Minibinder design against UPF0225 protein DRQ32_06130

The target was the bacterial UPF0225 protein DRQ32_06130.

Target sequence: MSPAERCPCGTDMSYDECCGPLHRGEQRAEGAEELMLARYSAFVKGEVDFIIETSHPDRRQDLKREELEAWSKESTWHGLEMLEALDGDPGDSQGIIEFIARYTNSDGEDIEHHEKALFQFVKGHWYFVDGAPARQEPFVRDDDKVGRNDPCPCGSGKKYKKCCGKAAGAEAS

Starting binder sequence: GPPSPFGYSHFYNKMLEEIEEIVEEYSDEEAERAFLDYLEELREEVKDDPIEARLFEMSLEYAIEVFREELERR

Computed backbone of the complex, before any changes:
């Protein structure tokens, strides 16, 4: 009866029964899909330690805590859609999870982040390694919209023409 | 906006930057050759690391689409 306490990952369980134990270090993810759900919930809840600690050790040094905190706090999160899982079950060494995360960023832009995320099981723990783009929605271009030299709305920090502006017409729409 | 912390910024953004540079610097025929050379160099660079090799393969289809779109737009 506490809808505000429902886990952001999209289950009907409360946060304290679903992803909370993982964020508090009381349990480990048993597979890639569970880790993906828990990482999404961590972005929603601002559990930045969990995000950093579940990133592959070789990838952590590129993460800036302050940026993750701001991004998590300043975004309005709309949900996670799990599309496909390739491997990543308990006992596997790798898994690929395809998903869409939907949110509104600090600039008020609605984002659909579509990714194939690679996870690896190393010494008893699942880690997020990195991902690849799966499919991108066409970015509708007109004169009243993002200019080629404007910052890219995907949040890469590059000019639109050097980031998503080149990929906006991809068939993967 | 801020960089996305979900993924693919490491490998994908480097590929995007290189594609843009190639398309800006070369004629259509030379750009295609330079792009293919870049892909082969990257494949060789990552071949002994199974994780990076997998990330490379996961990115290929999209990188090719972006490259062709860039050629059409210049």
């Amino acid at each position: 009866m506490s809808p505000a306490e429902r886990c952001p990952c999209g289950t009907d369980m409360s946060y304290d029964e679903c992803c909370g134990p993982l964020h508090r270090g009381e349990q480990r993810a048993e597979g890639a899909e569970e880790l993906m759900l828990a990482r999404y919930s961590a972005f929603v809840k601002g559990e930045v330690d969990f995000i950093i600690e579940t990133s592959h050790p070789d990838r952590r040094q590129d993460l800036k805590r302050e940026e993750l905190e701001a991004w998590s706090k300043e975004s309005t999160w709309h949900g996670l859609e799990m599309l496909e899982a390739l491997d990543g079950d308990p006992g596997d060494s790798q898994g690929i999870i395809e998903f869409i995360a939907r949110y509104t960023n600090s600039d008020g832009e609605d984002i659909e982040h579509h990714e194939k995320a690679l996870f690896q099981f190393v010494k008893g723990h699942w880690y997020f390694v990195d991902g690849a783009p799966a499919r991108q929605e066409p970015f509708v271009r007109d004169d009243d919209k993002v200019g080629r030299n404007d910052p890219c709305p995907c949040g890469s920090g590059k000019k639109y023409k050097k980031c998503c502006g080149k990929a906006a017409g991809a068939e993967a729409s | 906006g801020p960089p996305s912390p979900f993924g693919y910024s490491h490998f994908y953004n480097k590929m995007l930057e290189e594609i843009e540079e190639i398309v800006e610097e070369y004629s259509d025929e030379e750009a295609e050759r330079a792009f293919l050379d870049y892909l082969e160099e990257l494949r060789e660079e990552v071949k002994d690391d199974p994780i990076e090799a997998r990330l490379f393969e996961m990115s290929l289809e999209y990188a090719i689409e972006v490259f062709r779109e860039e050629l059409e737009r210049r």

All structures and binding outcomes described here were predicted by computer, and none was measured.

Variant 1. Pro3Gly/Arg73Lys changed both ends of the binder, where Pro3 had grazed target Trp71 and Arg73 had grazed target Arg141. Given these replacements, the variant was expected to equal the starting design, which remained the current lead. Gly3 still brushed the tryptophan, while Lys73 held no lasting contact. The pose shifted, bringing binder Pro5 against target Trp77 and letting binder Ser9 hydrogen-bond to the backbone of target Gly131. Both replaced residues were probably too peripheral to matter much.

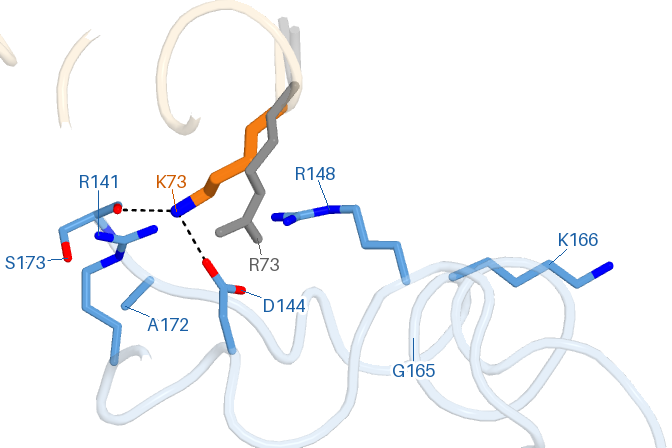
Arg73Lys is shown with target residues including Arg141, Asp144 and Arg148, with the old side chain gray, the new one orange and the target's residues blue. Each close-up shows one of several predicted models, with close polar atoms joined by dashes; the text counts only contacts that most of the models share.

Variant 2. Ile51Leu altered a residue in the binder's third helix that had rested on target Gln120 and Val129. With this replacement, the binder was predicted to bind just like the current lead, and it was not kept. Leu51 met the same partners despite a shift in pose, suggesting that this patch accepted either branched hydrocarbon side chain.

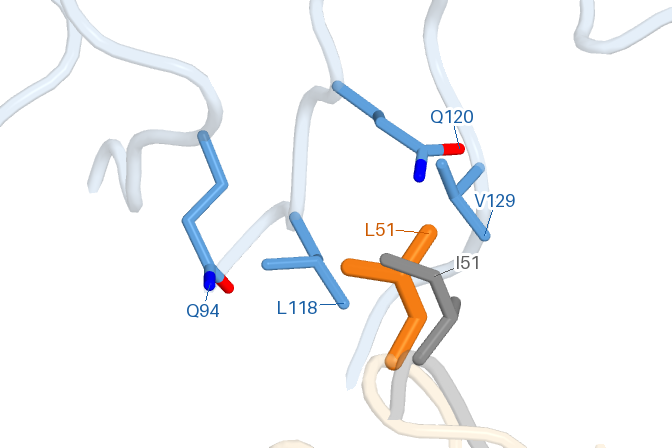
Ile51Leu is shown with target Gln94, Leu118, Gln120 and Val129.

Variant 3. Glu24Asp shortened an acidic side chain in the binder's first helix that had no persistent contact with the target. The binder bearing it performed like the current lead in the prediction, and Glu24 stayed. Asp24 also lay off the interface, which probably explained the indifference. The pose moved and binder Tyr12 reached target Ala132, without evident benefit.

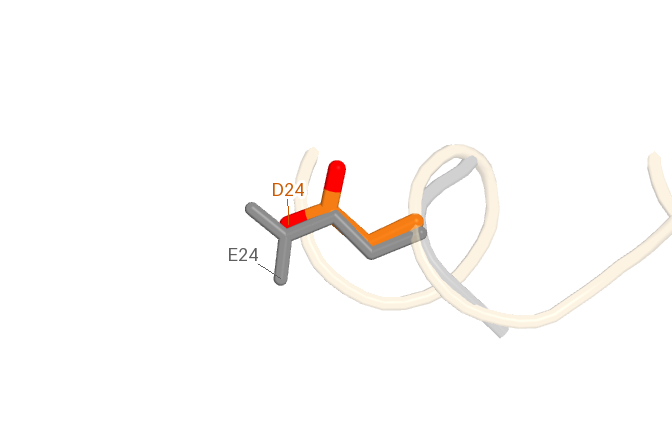
Glu24Asp is shown with the old binder laid onto the new pose and no target residue near enough to draw.

Variant 4. Ser9Tyr placed an aromatic ring in the binder's N-terminal loop, where serine had only brushed target Asp130. Carrying it, the binder was predicted to be far stronger than the current lead, and it took over that role. In a shifted pose, Tyr9 hydrogen-bonded to target His113 and Glu115 and lay against target Glu115, Gly131, Ala132 and Pro133. Binder Tyr9 and His10 both made backbone hydrogen bonds to target Asp130, and binder Tyr8 met target Leu63. Tyrosine probably suited the site because its ring could cover small, nonpolar residues while its hydroxyl reached polar partners.

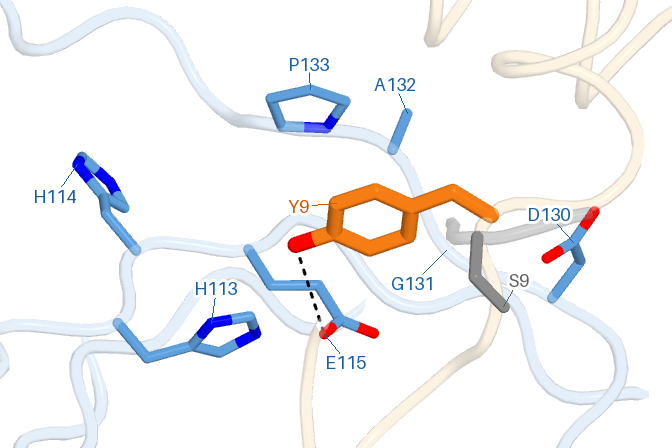
Ser9Tyr is shown with target His113 to Glu115 and Asp130 to Pro133.

Variant 5. Pro2Ile/Ile51Glu/Glu61Tyr affected separate parts of the interface. Binder Pro2 had leaned on target Trp71, Ile51 had rested on target Gln120, and Glu61 had formed a salt bridge with target Arg135. The computed effect on binding, judged against the current lead, was a large reduction, and the set was dropped. No reliable pose emerged, so contacts could not explain the loss. Placing a charge at the formerly hydrophobic position 51 may have been costly, but no single replacement could be blamed.

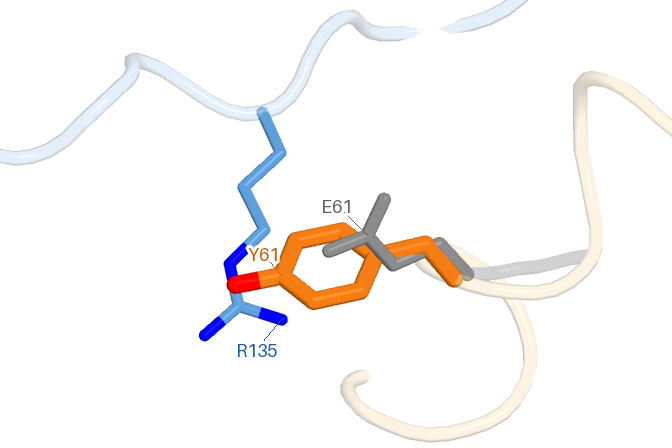
Glu61Tyr is shown with target Arg135, the variant being laid onto the earlier design's pose.

Variant 6. Tyr12Phe removed the hydroxyl from a ring in the binder's first helix that had lain against target Pro133. Introduced into the binder, it left the predicted affinity unchanged, and the current lead stood. Phe12 kept the contact. Aromatic faces often sit well against proline, so the ring was probably the useful part.

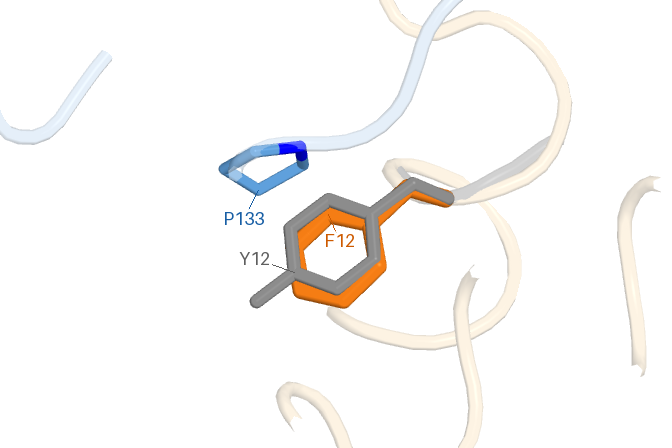
Tyr12Phe is shown with target Pro133, the old binder being laid onto the new pose.

Variant 7. His10Pro changed the start of the binder's first helix, where histidine had made a backbone hydrogen bond to target Asp130. Given this replacement, the variant was expected to fall short of the current lead, and it was set aside. Pro10 had no stable contact and binder Tyr8 left target Leu63, although binder Glu52 gained a salt bridge with target Arg59. Proline lacks a backbone amide hydrogen, which probably cost the bond to the aspartate.

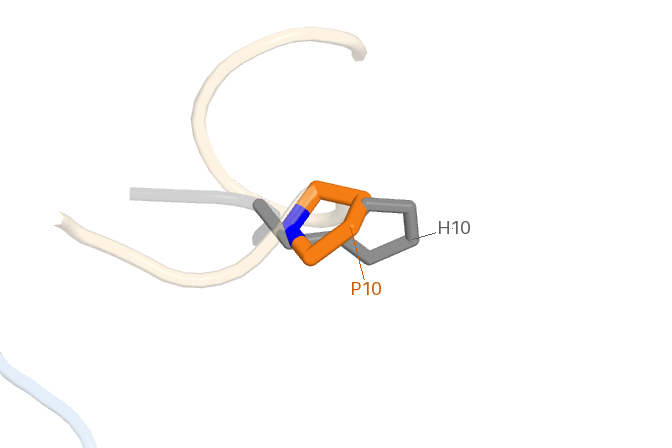
His10Pro is shown with the old binder laid onto the new pose and no target residue within drawing range.

Variant 8. Phe6Val/Tyr8Glu/Glu61Asp removed two aromatic rings from the binder's loop and shortened an acid in its third helix. Phe6 had nestled among target Tyr40, Phe43, Trp77, Phe99, Ala101 and His113, Tyr8 had touched target Leu63, and Glu61 had paired with target Arg135. The variant was predicted to bind about as tightly as the current lead and was not adopted. In a shifted pose, Val6 met target Met36, Phe99 and Phe128, Glu8 only skimmed the surface, and Asp61 had no steady partner. Binder Arg54 gained a salt bridge with target Asp87, while binder Tyr9 lost its backbone bond to target Asp130. The new hydrophobic contacts and charge pair may have offset the losses.

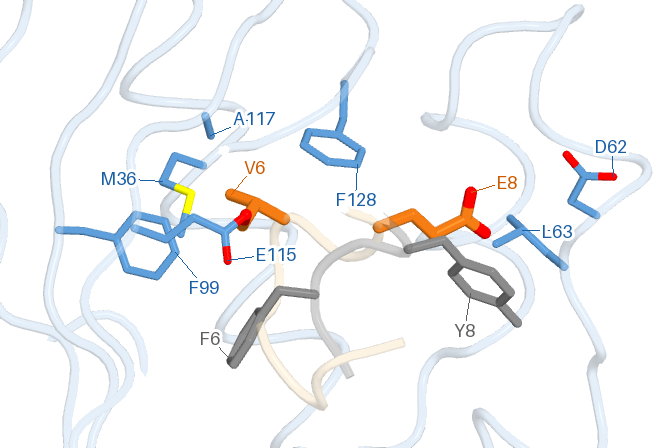
Phe6Val/Tyr8Glu is shown with target residues including Met36, Asp62, Leu63, Phe99 and Phe128.

Variant 9. Tyr9Ala/Ile51Leu cut back the binder tyrosine that had bonded to target His113 and Glu115 and covered target Gly131 to Pro133, and changed the isoleucine beside target Gln120. The binder bearing both underperformed the current lead in the prediction and was discarded. The pose shifted, and Ala9 retained only the backbone bond to target Asp130. Leu51 touched target His56, Gln120 and Val129, while binder Arg54 left target Ile96. Since Ile51Leu alone had been neutral in the starting design, the missing tyrosine side chain was the likelier cause.

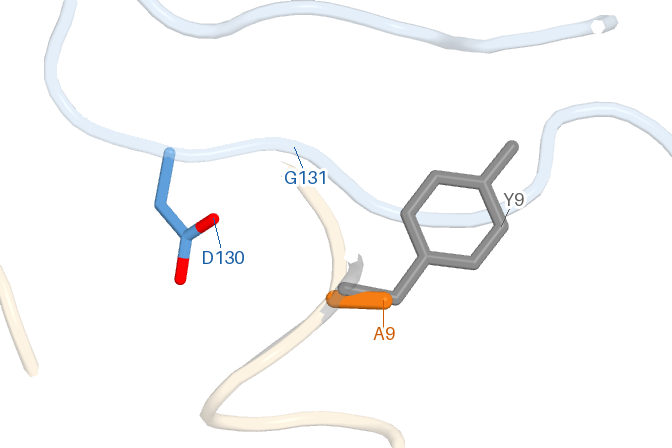
Tyr9Ala is shown with target Asp130 and Gly131, the old binder being laid onto the new pose.

Variant 10. Ser59Val put a branched, nonpolar side chain in the binder's third helix, where serine had lightly touched target Ala132. Carrying it, the binder was predicted to be weaker than the current lead, so Ser59 stayed. Val59 made the same marginal contact. Binder Met58 lost its hold on target Leu118, while binder Arg54 paired with target Asp87. These contacts did not clearly explain the result, although valine's modest helix propensity may have contributed.

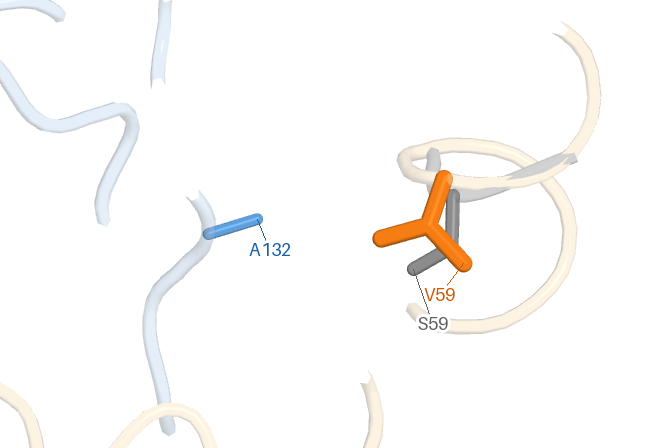
Ser59Val is shown with target Ala132, the old binder being laid onto the new pose.

Variant 11. Leu55Gly removed a side chain in the binder's third helix that had pressed against target Leu118 and Asp130. Judged against the current lead, the modelled effect was a large reduction in binding, and the replacement was rejected. Gly55 scarcely reached target Leu118, the pose shifted, and binder Tyr9 lost its backbone bond to target Asp130. New contacts from binder Glu52 to target Arg59 and binder Met58 to target Gly131 did not compensate. Glycine probably both left a gap in the interface and loosened the helix.

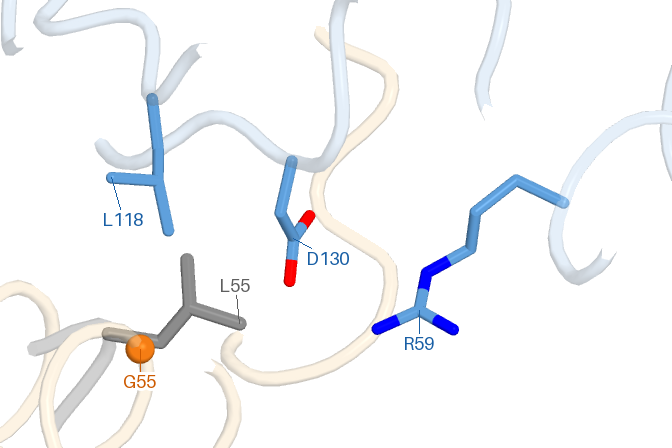
Leu55Gly is shown with target Arg59, Leu118 and Asp130.

Variant 12. Phe6Ala/His10Arg replaced the binder ring lodged among target Phe43, Trp77, Phe99 and their neighbours, along with the histidine bonded to target Asp130. Together, these replacements compromised the predicted affinity, and the current lead stood. Ala6 made no lasting contact, and binder Ser4 lost a hydrogen bond to target His113. Arg10 kept the backbone bond and formed a salt bridge with target Asp62, but lay close to the like charge of target Arg59. The vacated aromatic pocket, charge repulsion or both could have been responsible.

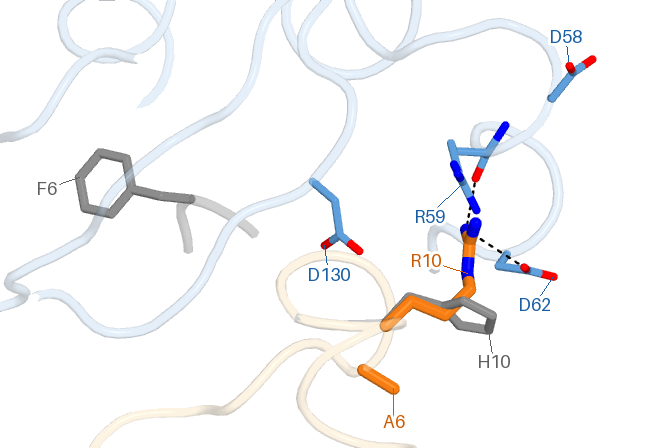
Phe6Ala/His10Arg is shown with target Asp58, Arg59, Asp62 and Asp130, the old binder being laid onto the new pose.

Variant 13. Met58Ile/Glu61Gln changed the binder's third helix. Met58 had rested on target Ile96, Lys116 and Leu118, with a backbone hydrogen bond to the lysine, and Glu61 had paired with target Arg135. Given these replacements, the variant was expected to surpass the current lead, and both were carried forward. Ile58 sat against target Ile96, Lys116 and Ala132, while Gln61 had no regular partner. Binder Glu65 and Glu69 took over the pairing with target Arg135, and binder Tyr62 reached target Ala134. The less flexible isoleucine may have fitted better, but its contribution could not be separated from the rearranged salt bridges.

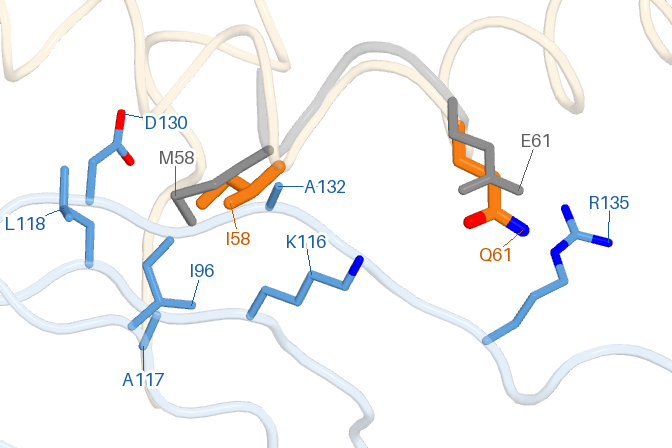
Met58Ile/Glu61Gln is shown with target residues including Ile96, Lys116, Leu118, Ala132 and Arg135.

Variant 14. Ser4Thr/His10Ala/Tyr62Thr spanned the binder's loop and two helices. Ser4 had hydrogen-bonded to target His113, His10 had engaged target Arg59, Asp62 and Asp130, and Tyr62 had covered target Pro133 to Arg135. The variant was predicted to bind more tightly and became the current lead. Thr4 leaned on target His113, Ala10 kept the backbone bond to target Asp130, and Thr62 hydrogen-bonded to the backbone of target Pro133 and Ala134. Binder Gly7 and Tyr8 gained backbone bonds to target Glu115 and Asp130 respectively, though binder Phe11 lost its bond to that aspartate. A better-seated loop and the short hydroxyl side chain at position 62 were plausible contributors, but neither was tested alone.

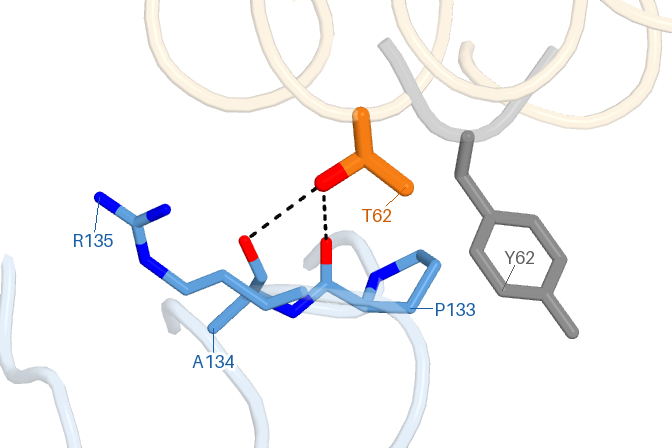
Tyr62Thr is shown with target Pro133, Ala134 and Arg135.

Variant 15. Gln61Glu/Glu69Leu/Arg73Gln altered the later part of the binder's third helix, where Gln61 had grazed target Arg135 and the other two had no stable contacts. Carrying this set, the binder was predicted to be no different from the current lead, which was retained. Glu61 formed a salt bridge with target Lys116, Leu69 met target Gln136, and Gln73 made only glancing contacts. Binder Glu65 exchanged its salt bridge with target Arg135 for a bond to the backbone of target Gln136. These trades probably cancelled out or mattered little.

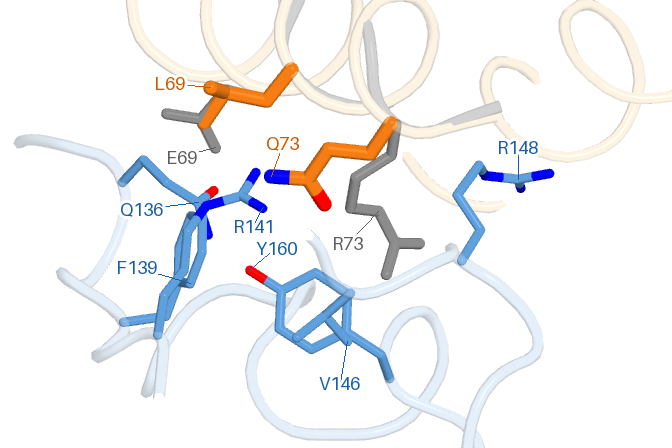
Glu69Leu/Arg73Gln is shown with target residues including Gln136, Arg141 and Arg148, the old binder being laid onto the new pose.

Variant 16. Gln61Glu alone restored a charge where the binder's glutamine had just reached target Arg135. Its computed effect on binding, judged against the current lead, was neutral, and Gln61 stayed. Glu61 only brushed target Lys116, and binder Glu65 lost its salt bridge with target Arg135. This indifference hinted that Met58Ile had mattered more in variant 13, although the surrounding design had since changed.

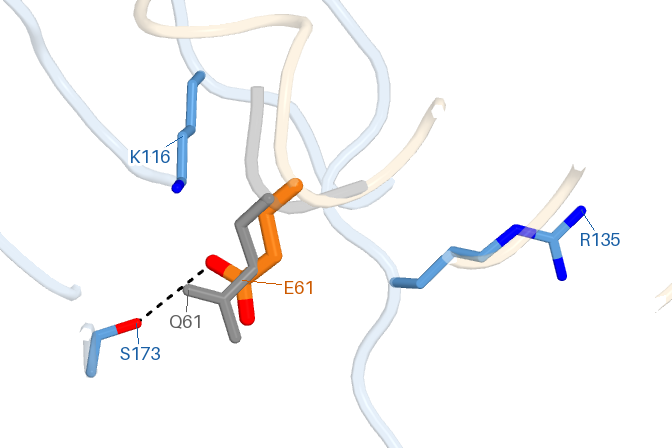
Gln61Glu is shown with target Lys116, Arg135 and Ser173.

Variant 17. Pro50Glu/Ile51Leu changed the start of the binder's third helix, where Pro50 had made a backbone hydrogen bond to target Gln94 and Ile51 had touched target Gln120. Introduced together, they conserved the predicted affinity, and the current lead remained. Glu50 lay against target Gln94 without that bond, while Leu51 contacted target Gln120 and Val129. This end of the helix appeared tolerant, at least with a hydrophobic residue at position 51.

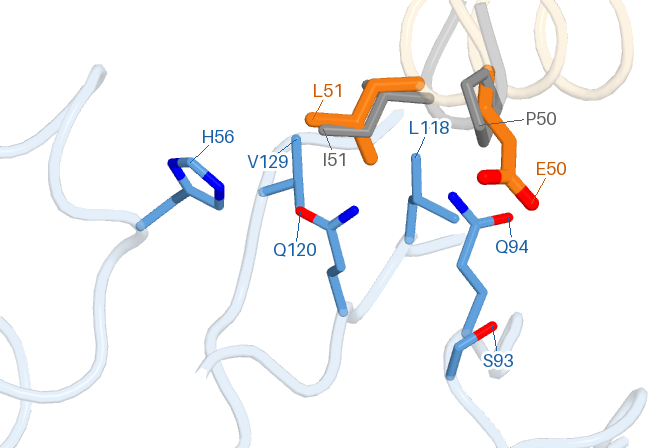
Pro50Glu/Ile51Leu is shown with target residues including His56, Gln94, Gln120 and Val129.

The best design overall was variant 14, which carried Ser4Thr/Ser9Tyr/His10Ala/Met58Ile/Glu61Gln/Tyr62Thr relative to the start. It was predicted to bind far better than the starting design, with a confidently modelled interface.

Final binder sequence: GPPTPFGYYAFYNKMLEEIEEIVEEYSDEEAERAFLDYLEELREEVKDDPIEARLFEISLQTAIEVFREELERR

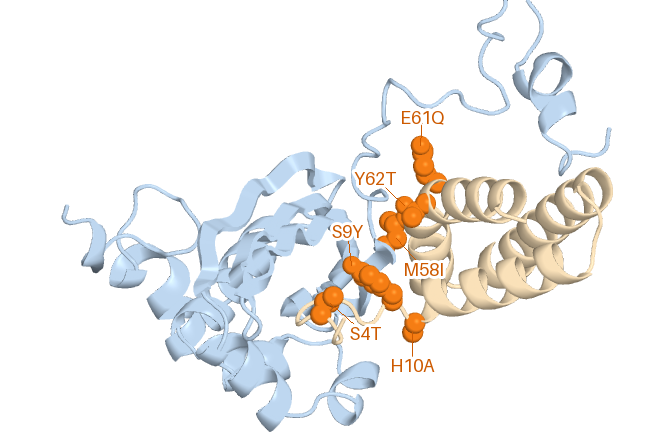
The whole final complex is shown with the target pale blue, the binder pale orange and the side chains that differ from the start as orange spheres.

The predictions favored a binder that gripped this target with both its N-terminal loop and its third helix. The clearest preference was for tyrosine at binder position 9, covering target Gly131 to Pro133 and bonding to target His113 and Glu115. Position 6 appeared to need a hydrophobic side chain able to reach the region around target Phe99: phenylalanine served, and valine was tolerated alongside other changes. At position 10, alanine sufficed to keep the backbone bond to target Asp130, and at position 12 either tyrosine or phenylalanine suited target Pro133.

Along the third helix, the predictions favored a hydrophobic stripe of isoleucine or leucine at binder position 51, leucine at 55 and isoleucine at 58, facing target Gln120, Leu118 and Ile96. Threonine at 62 added bonds to the target's backbone, though the support for both Ile58 and Thr62 came from combined replacements. Salt bridges near the helix's far end seemed less important. The predictions argued against glycine at binder position 55, proline at 10 and valine at 59. Less directly, they also disfavored alanine at 6 or 9, while the large loss with Pro2Ile/Ile51Glu/Glu61Tyr counted only against that combination as a whole.